Scientist: A phenylalanine on a helix, beside an open strand edge, marks this site on a MaoC-like domain-containing protein from Burkholderiaceae.

The target sequence is: MDSVRRFATLAGDMNPLHHDEALAESTRFGGLIVSGTHYSALMMGMVATFLSERRAALGLEFEFQFRKAVAAGETVTMAWRIVAIEPSPKLKGDVVRLEGTLCNAAGDVCVIAKSMSLSLPDDAIAAA

The starting minibinder is: MRLRLDKKGLVFEAFKGMTRSEVEALVDRLFSDLSSNPNIRVEIREDDGGTPYVELTSRIKLDA

The predicted pose of the binder on its target:
């Protein structure tokens, strides 16, 4: 299944490097590369899924550094680590910060990421 | 809880002084059941100094 082309189209990323195999083969990449929108969305989905299983969670901020292209057909490993959990009386919840990476099969770090989310105790989502 | 970075990677102080079991209980209470997440592996690991940290991993093939 051609998830690379389909996701790029869905995300509105029409860069030919994600779609035109003949053109991509002619570049230094030697073939199609995955849209940054594709794996950044997967990385964001990991955080959202993890933080929302017990309590409501809201994404506040994500940063991505795209350091190396990811070839179509690669198996990647995405990882996040919790780096801080801080109560915020102003936001009426706990601010959770994570730092993450995406690595290709060779172990190269292709993406470095940071995230900030708000985890809401049950009493913080009660109607005002 | 605070993070310090060093030149070899991230140093996690968020759970300093806690046991693995205490961190597991905290994660389960606040965020996610460690045993039931089929798409995201959640593990409690220890750094070189024995301080626990929480790591989420997922592997996926990005088909052409």
């Amino acid at each position: 299944m051609d998830s690379v082309r389909r996701f790029a189209t869905l995300a509105g990323d029409m860069n030919p490097l994600h779609h035109d195999e003949a053109l991509a083969e002619s570049t230094r990449f030697g073939g199609l590369i995955v849209s940054g929108t594709h794996y950044s969305a997967l990385m964001m989905g990991m955080v959202a899924t993890f933080l929302s299983e017990r309590r409501a969670a809201l994404g506040l901020e994500f940063e991505f550094q795209f350091r190396k292209a990811v070839a179509a057909g690669e198996t990647v490993t995405m990882a996040w680590r919790i780096v801080a959990i801080e109560p915020s009386p102003k936001l009426k919840g706990d601010v959770v910060r994570l730092e993450g990476t995406l690595c290709n099969a060779a172990g190269d770090v292709c993406v470095i990421a940071k995230s900030m989310s708000l985890s809401l105790p049950d009493d913080a989502i009660a109607a005002a | 809880m605070r993070l310090r970075l060093d030149k070899k990677g991230l140093v996690f102080e968020a759970f300093k002084g806690m046991t693995r079991s205490e961190v597991e209980a905290l994660v389960d209470r606040l965020f996610s059941d460690l045993s039931s997440n089929p798409n995201i592996r959640v593990e409690i690991r220890e750094d070189d100094g024995g301080t626990p940290y929480v790591e989420l991993t997922s592997r996926i093939k990005l088909d052409a």

How do they meet?

Colleague: All the structures and binding effects here are computed, and none is measured. That phenylalanine is target F50, surrounded by nonpolar binder side chains, while the binder's second strand pairs with the target's edge.

Scientist: Trial 1 changes the binder with V11K, L30M, N37F and K61R. What happens?

Colleague: V11 has no steady contact, and the others only graze the target. Predicted binding is stronger, making this the current lead. Helix residue M30 rests against target R55 and D94, and loop residue F37 against T49 and E53. Added packing may help, though no change is isolated.

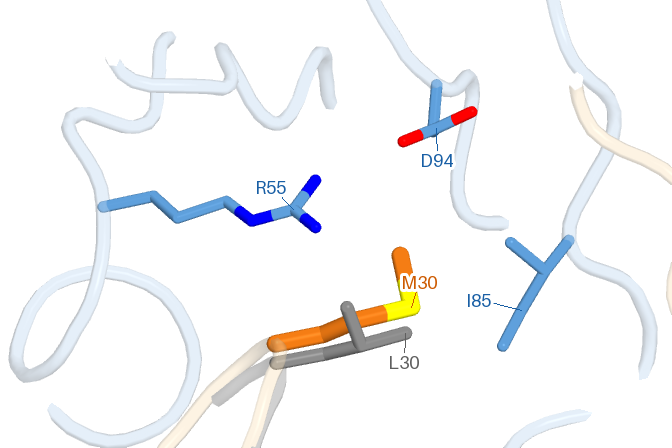
L30M beside target R55, I85 and D94, with the old side chain gray, the new orange and target residues blue. Here and below, any dashes link polar atoms that lie close in one sampled model; a bond that most other predictions lack is treated as absent in the text.

Scientist: Trial 2 tries S32V and D33G in the loop after the helix.

Colleague: S32 lies against target F50 and E53, and D33 has a backbone hydrogen bond to E53. The pair underperforms in silico. V32 keeps the packing, but hydrogen bonds to E53 disappear, suggesting a shifted loop.

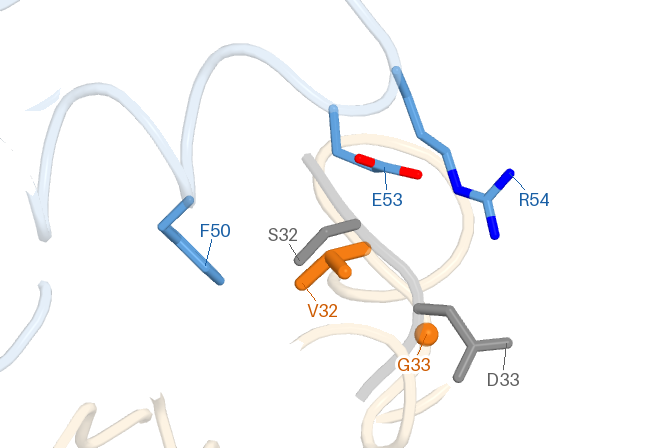
S32V and D33G with target F50, E53 and R54.

Scientist: What about D28N and R29P in trial 3?

Colleague: In the binder's helix, D28 forms a salt bridge with target R54, while R29 brushes R54 and R55. The modelled interaction gets far weaker, with no reliable placement. Asparagine removes the charge and proline can break a helix, so either could be responsible.

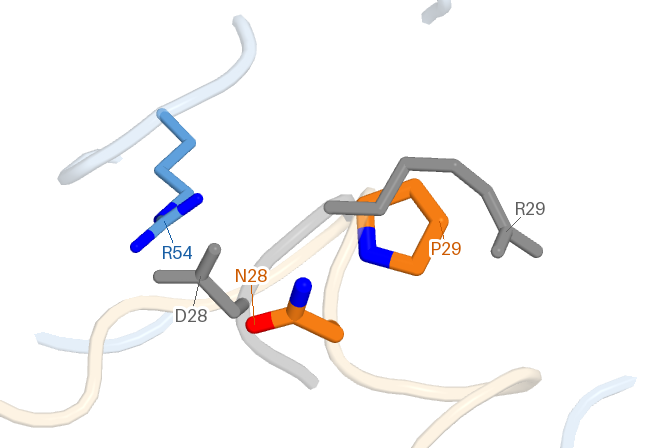
D28N and R29P with target R54.

Scientist: Trial 4 adds hydroxyls in the loops, with F12Y and F37Y.

Colleague: F12 skims target A84 through E86, and F37 covers T49 and E53. Predicted binding is weaker. Y12 grazes V83, while Y37 keeps its packing and adds a hydrogen bond to E53, so the contacts don't explain the loss.

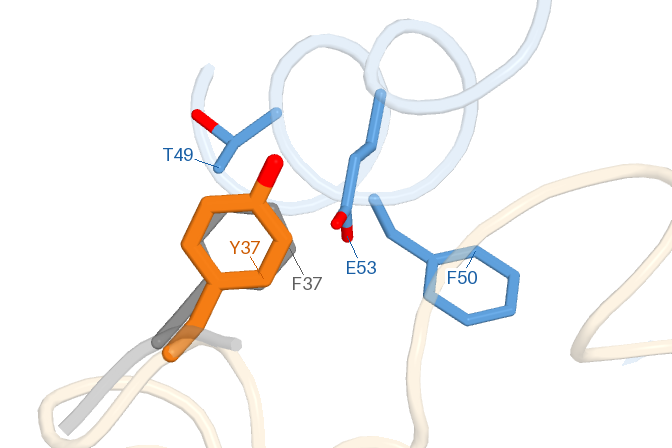
F37Y with target T49, F50 and E53.

Scientist: And trial 5, F31I with D63G?

Colleague: F31 reaches from the helix among target F50, L51, I82, I85 and V96; D63, in the tail, bonds to the backbone of S3. This underperforms badly in silico, leaving no dependable pose. Isoleucine may fill the ring's pocket poorly, and glycine may loosen the tail.

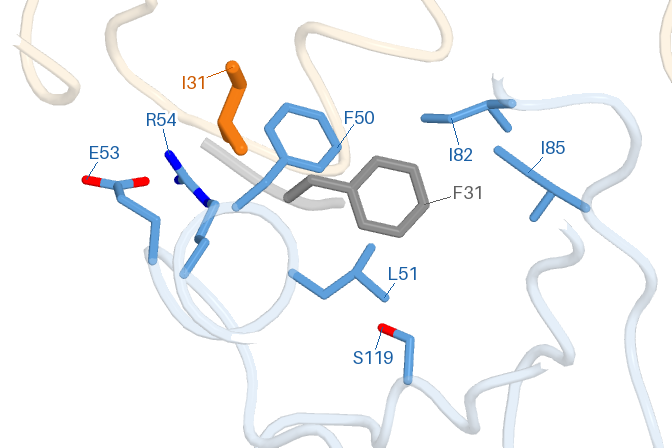
F31I with target F50, L51, I82 and I85.

Scientist: Trial 6 brings S36K and R61N.

Colleague: Loop residue S36 hydrogen-bonds to target E53, and strand residue R61 lightly meets G73 through T75. The modelled interaction gets weaker, although K36 forms a salt bridge with E53 and N61 bonds to G73 and T75. These polar gains may not repay the cost of shedding water.

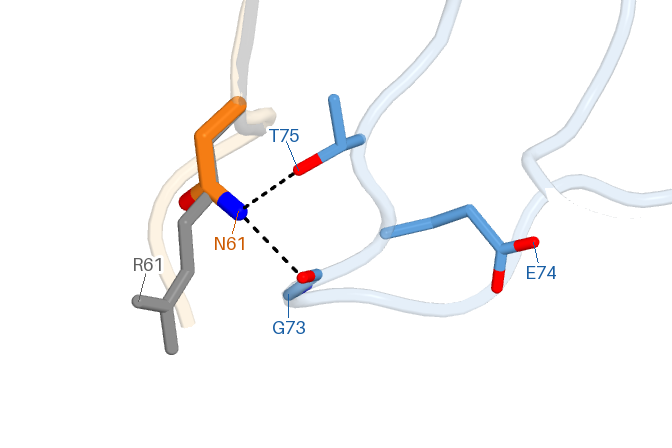
R61N with target G73, E74 and T75.

Scientist: How does the helix take L26D and R29Y in trial 7?

Colleague: L26 just reaches target I85, and R29 grazes R54 and R55. The pair is predicted to weaken binding. D26 has no steady partner, Y29 skims R54, and binder F31 and D33 lose backbone bonds to E53, perhaps because the helix shifts.

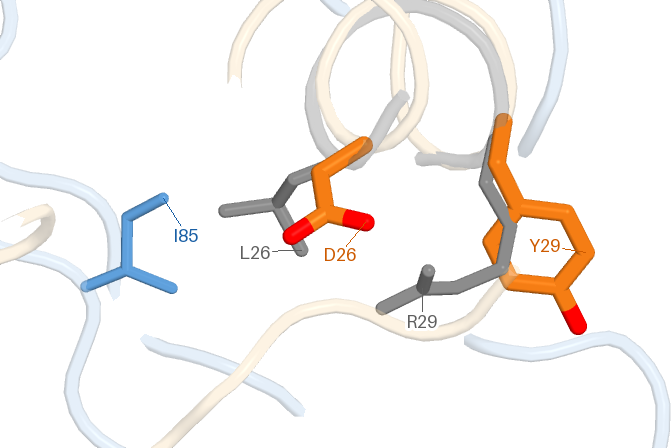
R29Y and L26D with target I85.

Scientist: Trial 8 combines L3P, L5P, R29E and S58M.

Colleague: Both loop leucines lack steady contacts, R29 is peripheral, and strand residue S58 touches target M46 while pairing with M78's backbone. Predicted binding is about the same, so the current lead stays. M58 adds packing against M78, possibly offset by lost backbone bonds to E53.

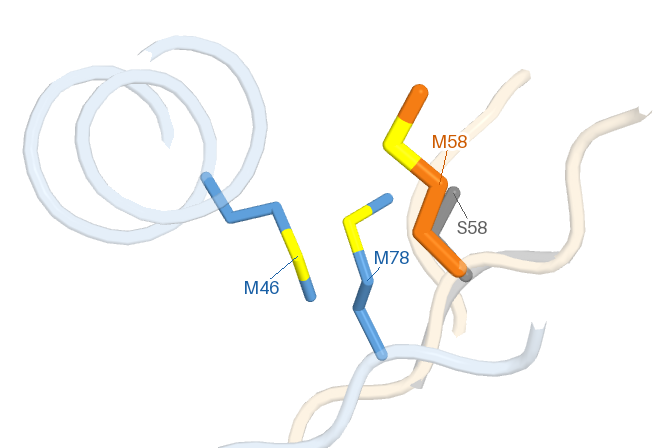
S58M with target M46 and M78.

Scientist: What do F31M and I60T do in trial 9?

Colleague: F31 occupies its nonpolar pocket, and strand residue I60 leans on target L42. Predicted binding is far weaker. M31 stays in the pocket but misses V96; T60 keeps only its backbone bond to V76. Losing the ring, putting a hydroxyl in nonpolar surroundings, or both could explain it.

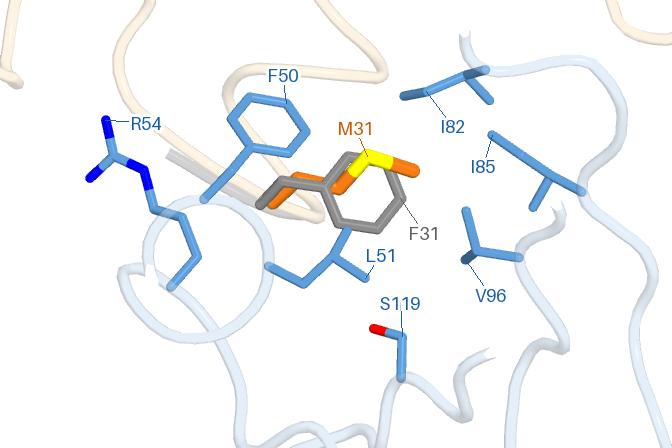
F31M with target F50, L51, I82, I85 and V96.

Scientist: Trial 10 pairs A14G with D63Y.

Colleague: Loop residue A14 brushes target V83, and D63 holds S3 through the backbone. The design underperforms in silico. Y63 adds a backbone bond to V4, but G14 loses contact, and glycine may make its loop too mobile.

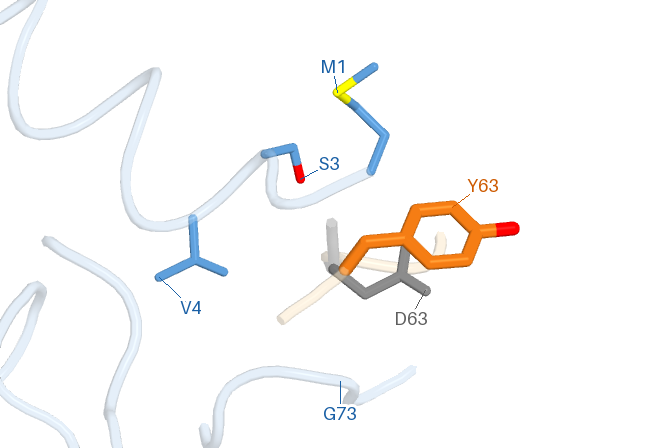
D63Y with target M1, S3, V4 and G73.

Scientist: And L56D with D63L, in trial 11?

Colleague: L56 sits on the pairing strand against target F50 and W80, while D63 bonds to S3. The modelled interaction gets much weaker, and the binder's position becomes uncertain. Burying a charge among aromatic rings is the likeliest cause, though D63L may contribute.

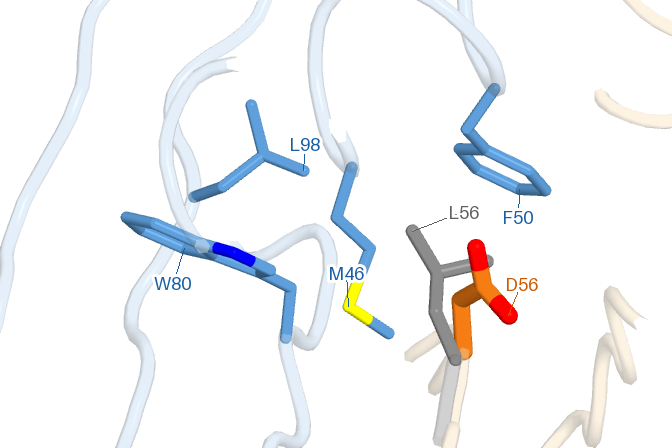
L56D with target M46, F50, W80 and L98.

Scientist: Trial 12 makes M30D, F37T, L56I and R59N.

Colleague: M30 contacts target R55 and D94, F37 meets T49 and E53, L56 meets F50 and W80, and R59 touches T75. Predicted binding is essentially unchanged, and nothing is kept. I56 preserves the nonpolar contacts. T37 disengages, but D30's salt bridge to R55 and N59's hydrogen bond to T77 may compensate.

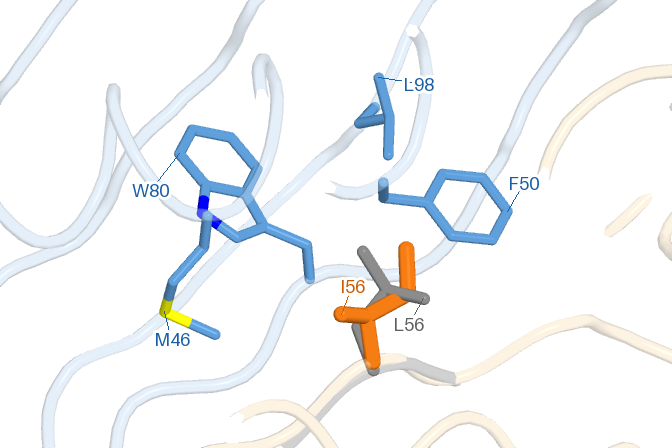
L56I with target M46, F50, W80 and L98.

Scientist: What follows from F15A and E55D in trial 13?

Colleague: Loop residue F15 covers target I82 and I85; strand residue E55 grazes W80. Together they are predicted to weaken binding greatly. D55 gains a salt bridge with R81, but A15 loses contact, so uncovering that nonpolar patch may be the larger effect.

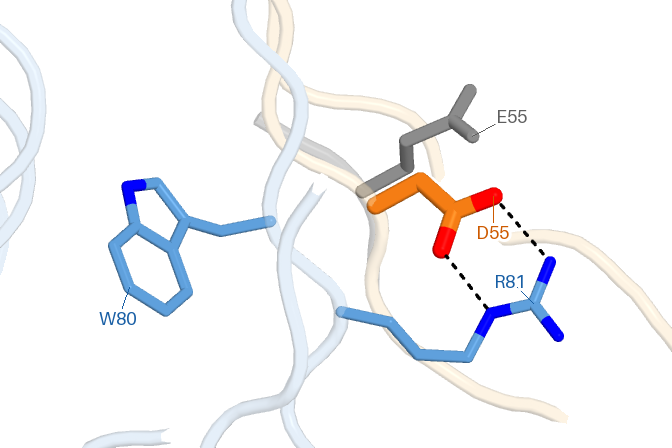
E55D with target W80 and R81.

Scientist: Trial 14 tries A14I and S32G.

Colleague: A14 only skims target V83, and S32 lies against F50 and E53. This outperforms the current lead in silico and replaces it. I14 spreads over V83, A84 and I85, while G32 makes little contact. Binder F15 leaves I82 and I85, but M30 reaches I85, so the patch plausibly stays covered by different side chains.

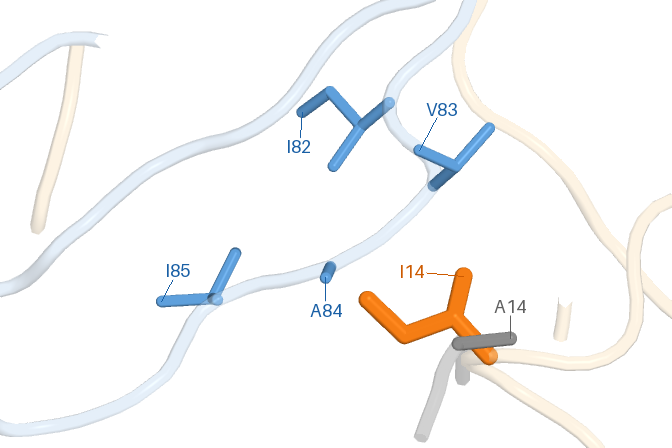
A14I with target I82, V83, A84 and I85.

Scientist: How about S58R and I60V on the strand, in trial 15?

Colleague: S58 touches target M46, and I60 touches L42. The modelled interaction gets stronger, and both changes carry forward. Each keeps its backbone bond and now contacts M78, though V60 gives up L42. A snugger fit around that methionine, partly through arginine's long nonpolar stem, may be why.

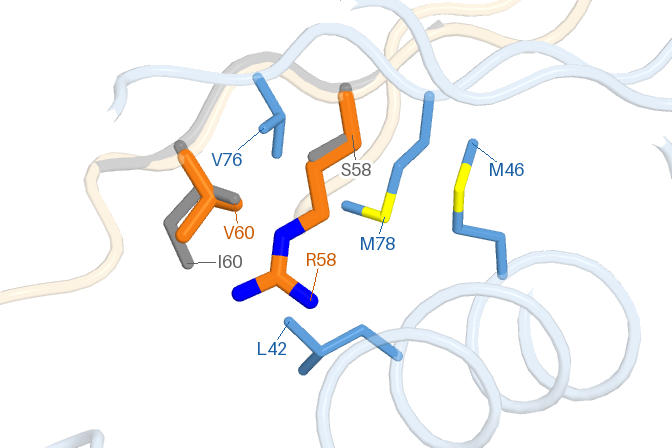
S58R and I60V with target L42, M46, V76 and M78.

Scientist: Trial 16 puts L10D and P38Q in the loops.

Colleague: L10 brushes target R81, and P38 rests on T49. Predicted binding holds about level, so the current lead remains. D10 has no steady contact and Q38 only grazes T49, suggesting these contacts matter little.

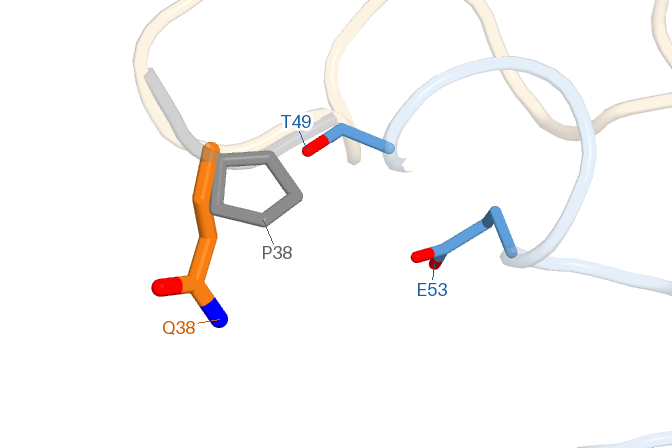
P38Q with target T49 and E53.

Scientist: Trial 17 combines F37W, I40M, V54D and L56W.

Colleague: F37, I40 and L56 all surround target F50, and V54 pairs with and lies against I82. Predicted binding is far weaker, without a trustworthy pose. Tryptophans could overcrowd the interface, and aspartate suits I82 poorly, but the effects can't be separated.

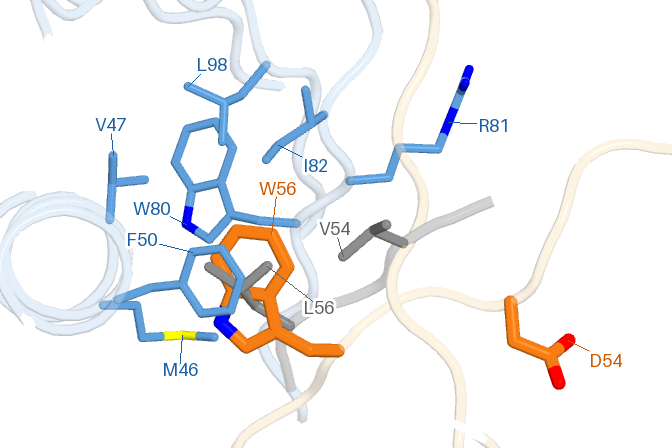
L56W and V54D with target M46, F50, W80, I82 and L98.

Scientist: Which design is best overall?

Colleague: The one from trial 15, with far stronger predicted binding than the start and a confidently modelled interface. It carries V11K, A14I, L30M, S32G, N37F, S58R, I60V and K61R.

Its sequence is: MRLRLDKKGLKFEIFKGMTRSEVEALVDRMFGDLSSFPNIRVEIREDDGGTPYVELTRRVRLDA

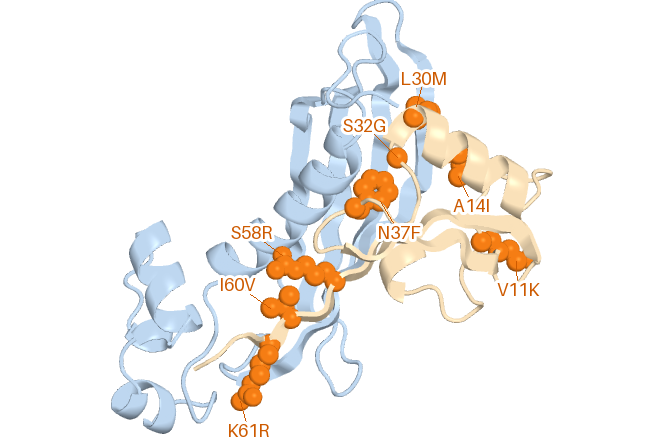
The final complex, with the target pale blue, the binder pale orange and side chains that differ from the start as orange spheres.

Scientist: So what does this target want from a binder?

Colleague: The predictions favor a strand whose positions 54, 56, 58 and 60 pair with the backbones of target I82, W80, M78 and V76. Around target F50 they favor nonpolar side chains: phenylalanine at binder position 31, isoleucine at 40, and leucine or isoleucine at 56. They also favor nonpolar cover for target I85 from position 14 or 15, arginine at 58 together with valine at 60 beside M78, and probably an acid at 28 facing R54.

Since the changes come in groups, these preferences are inferences. The predictions argue against charges at 54 or 56, losing the ring at 31, proline within the helix, and assuming that an extra hydrogen bond or salt bridge makes a better design.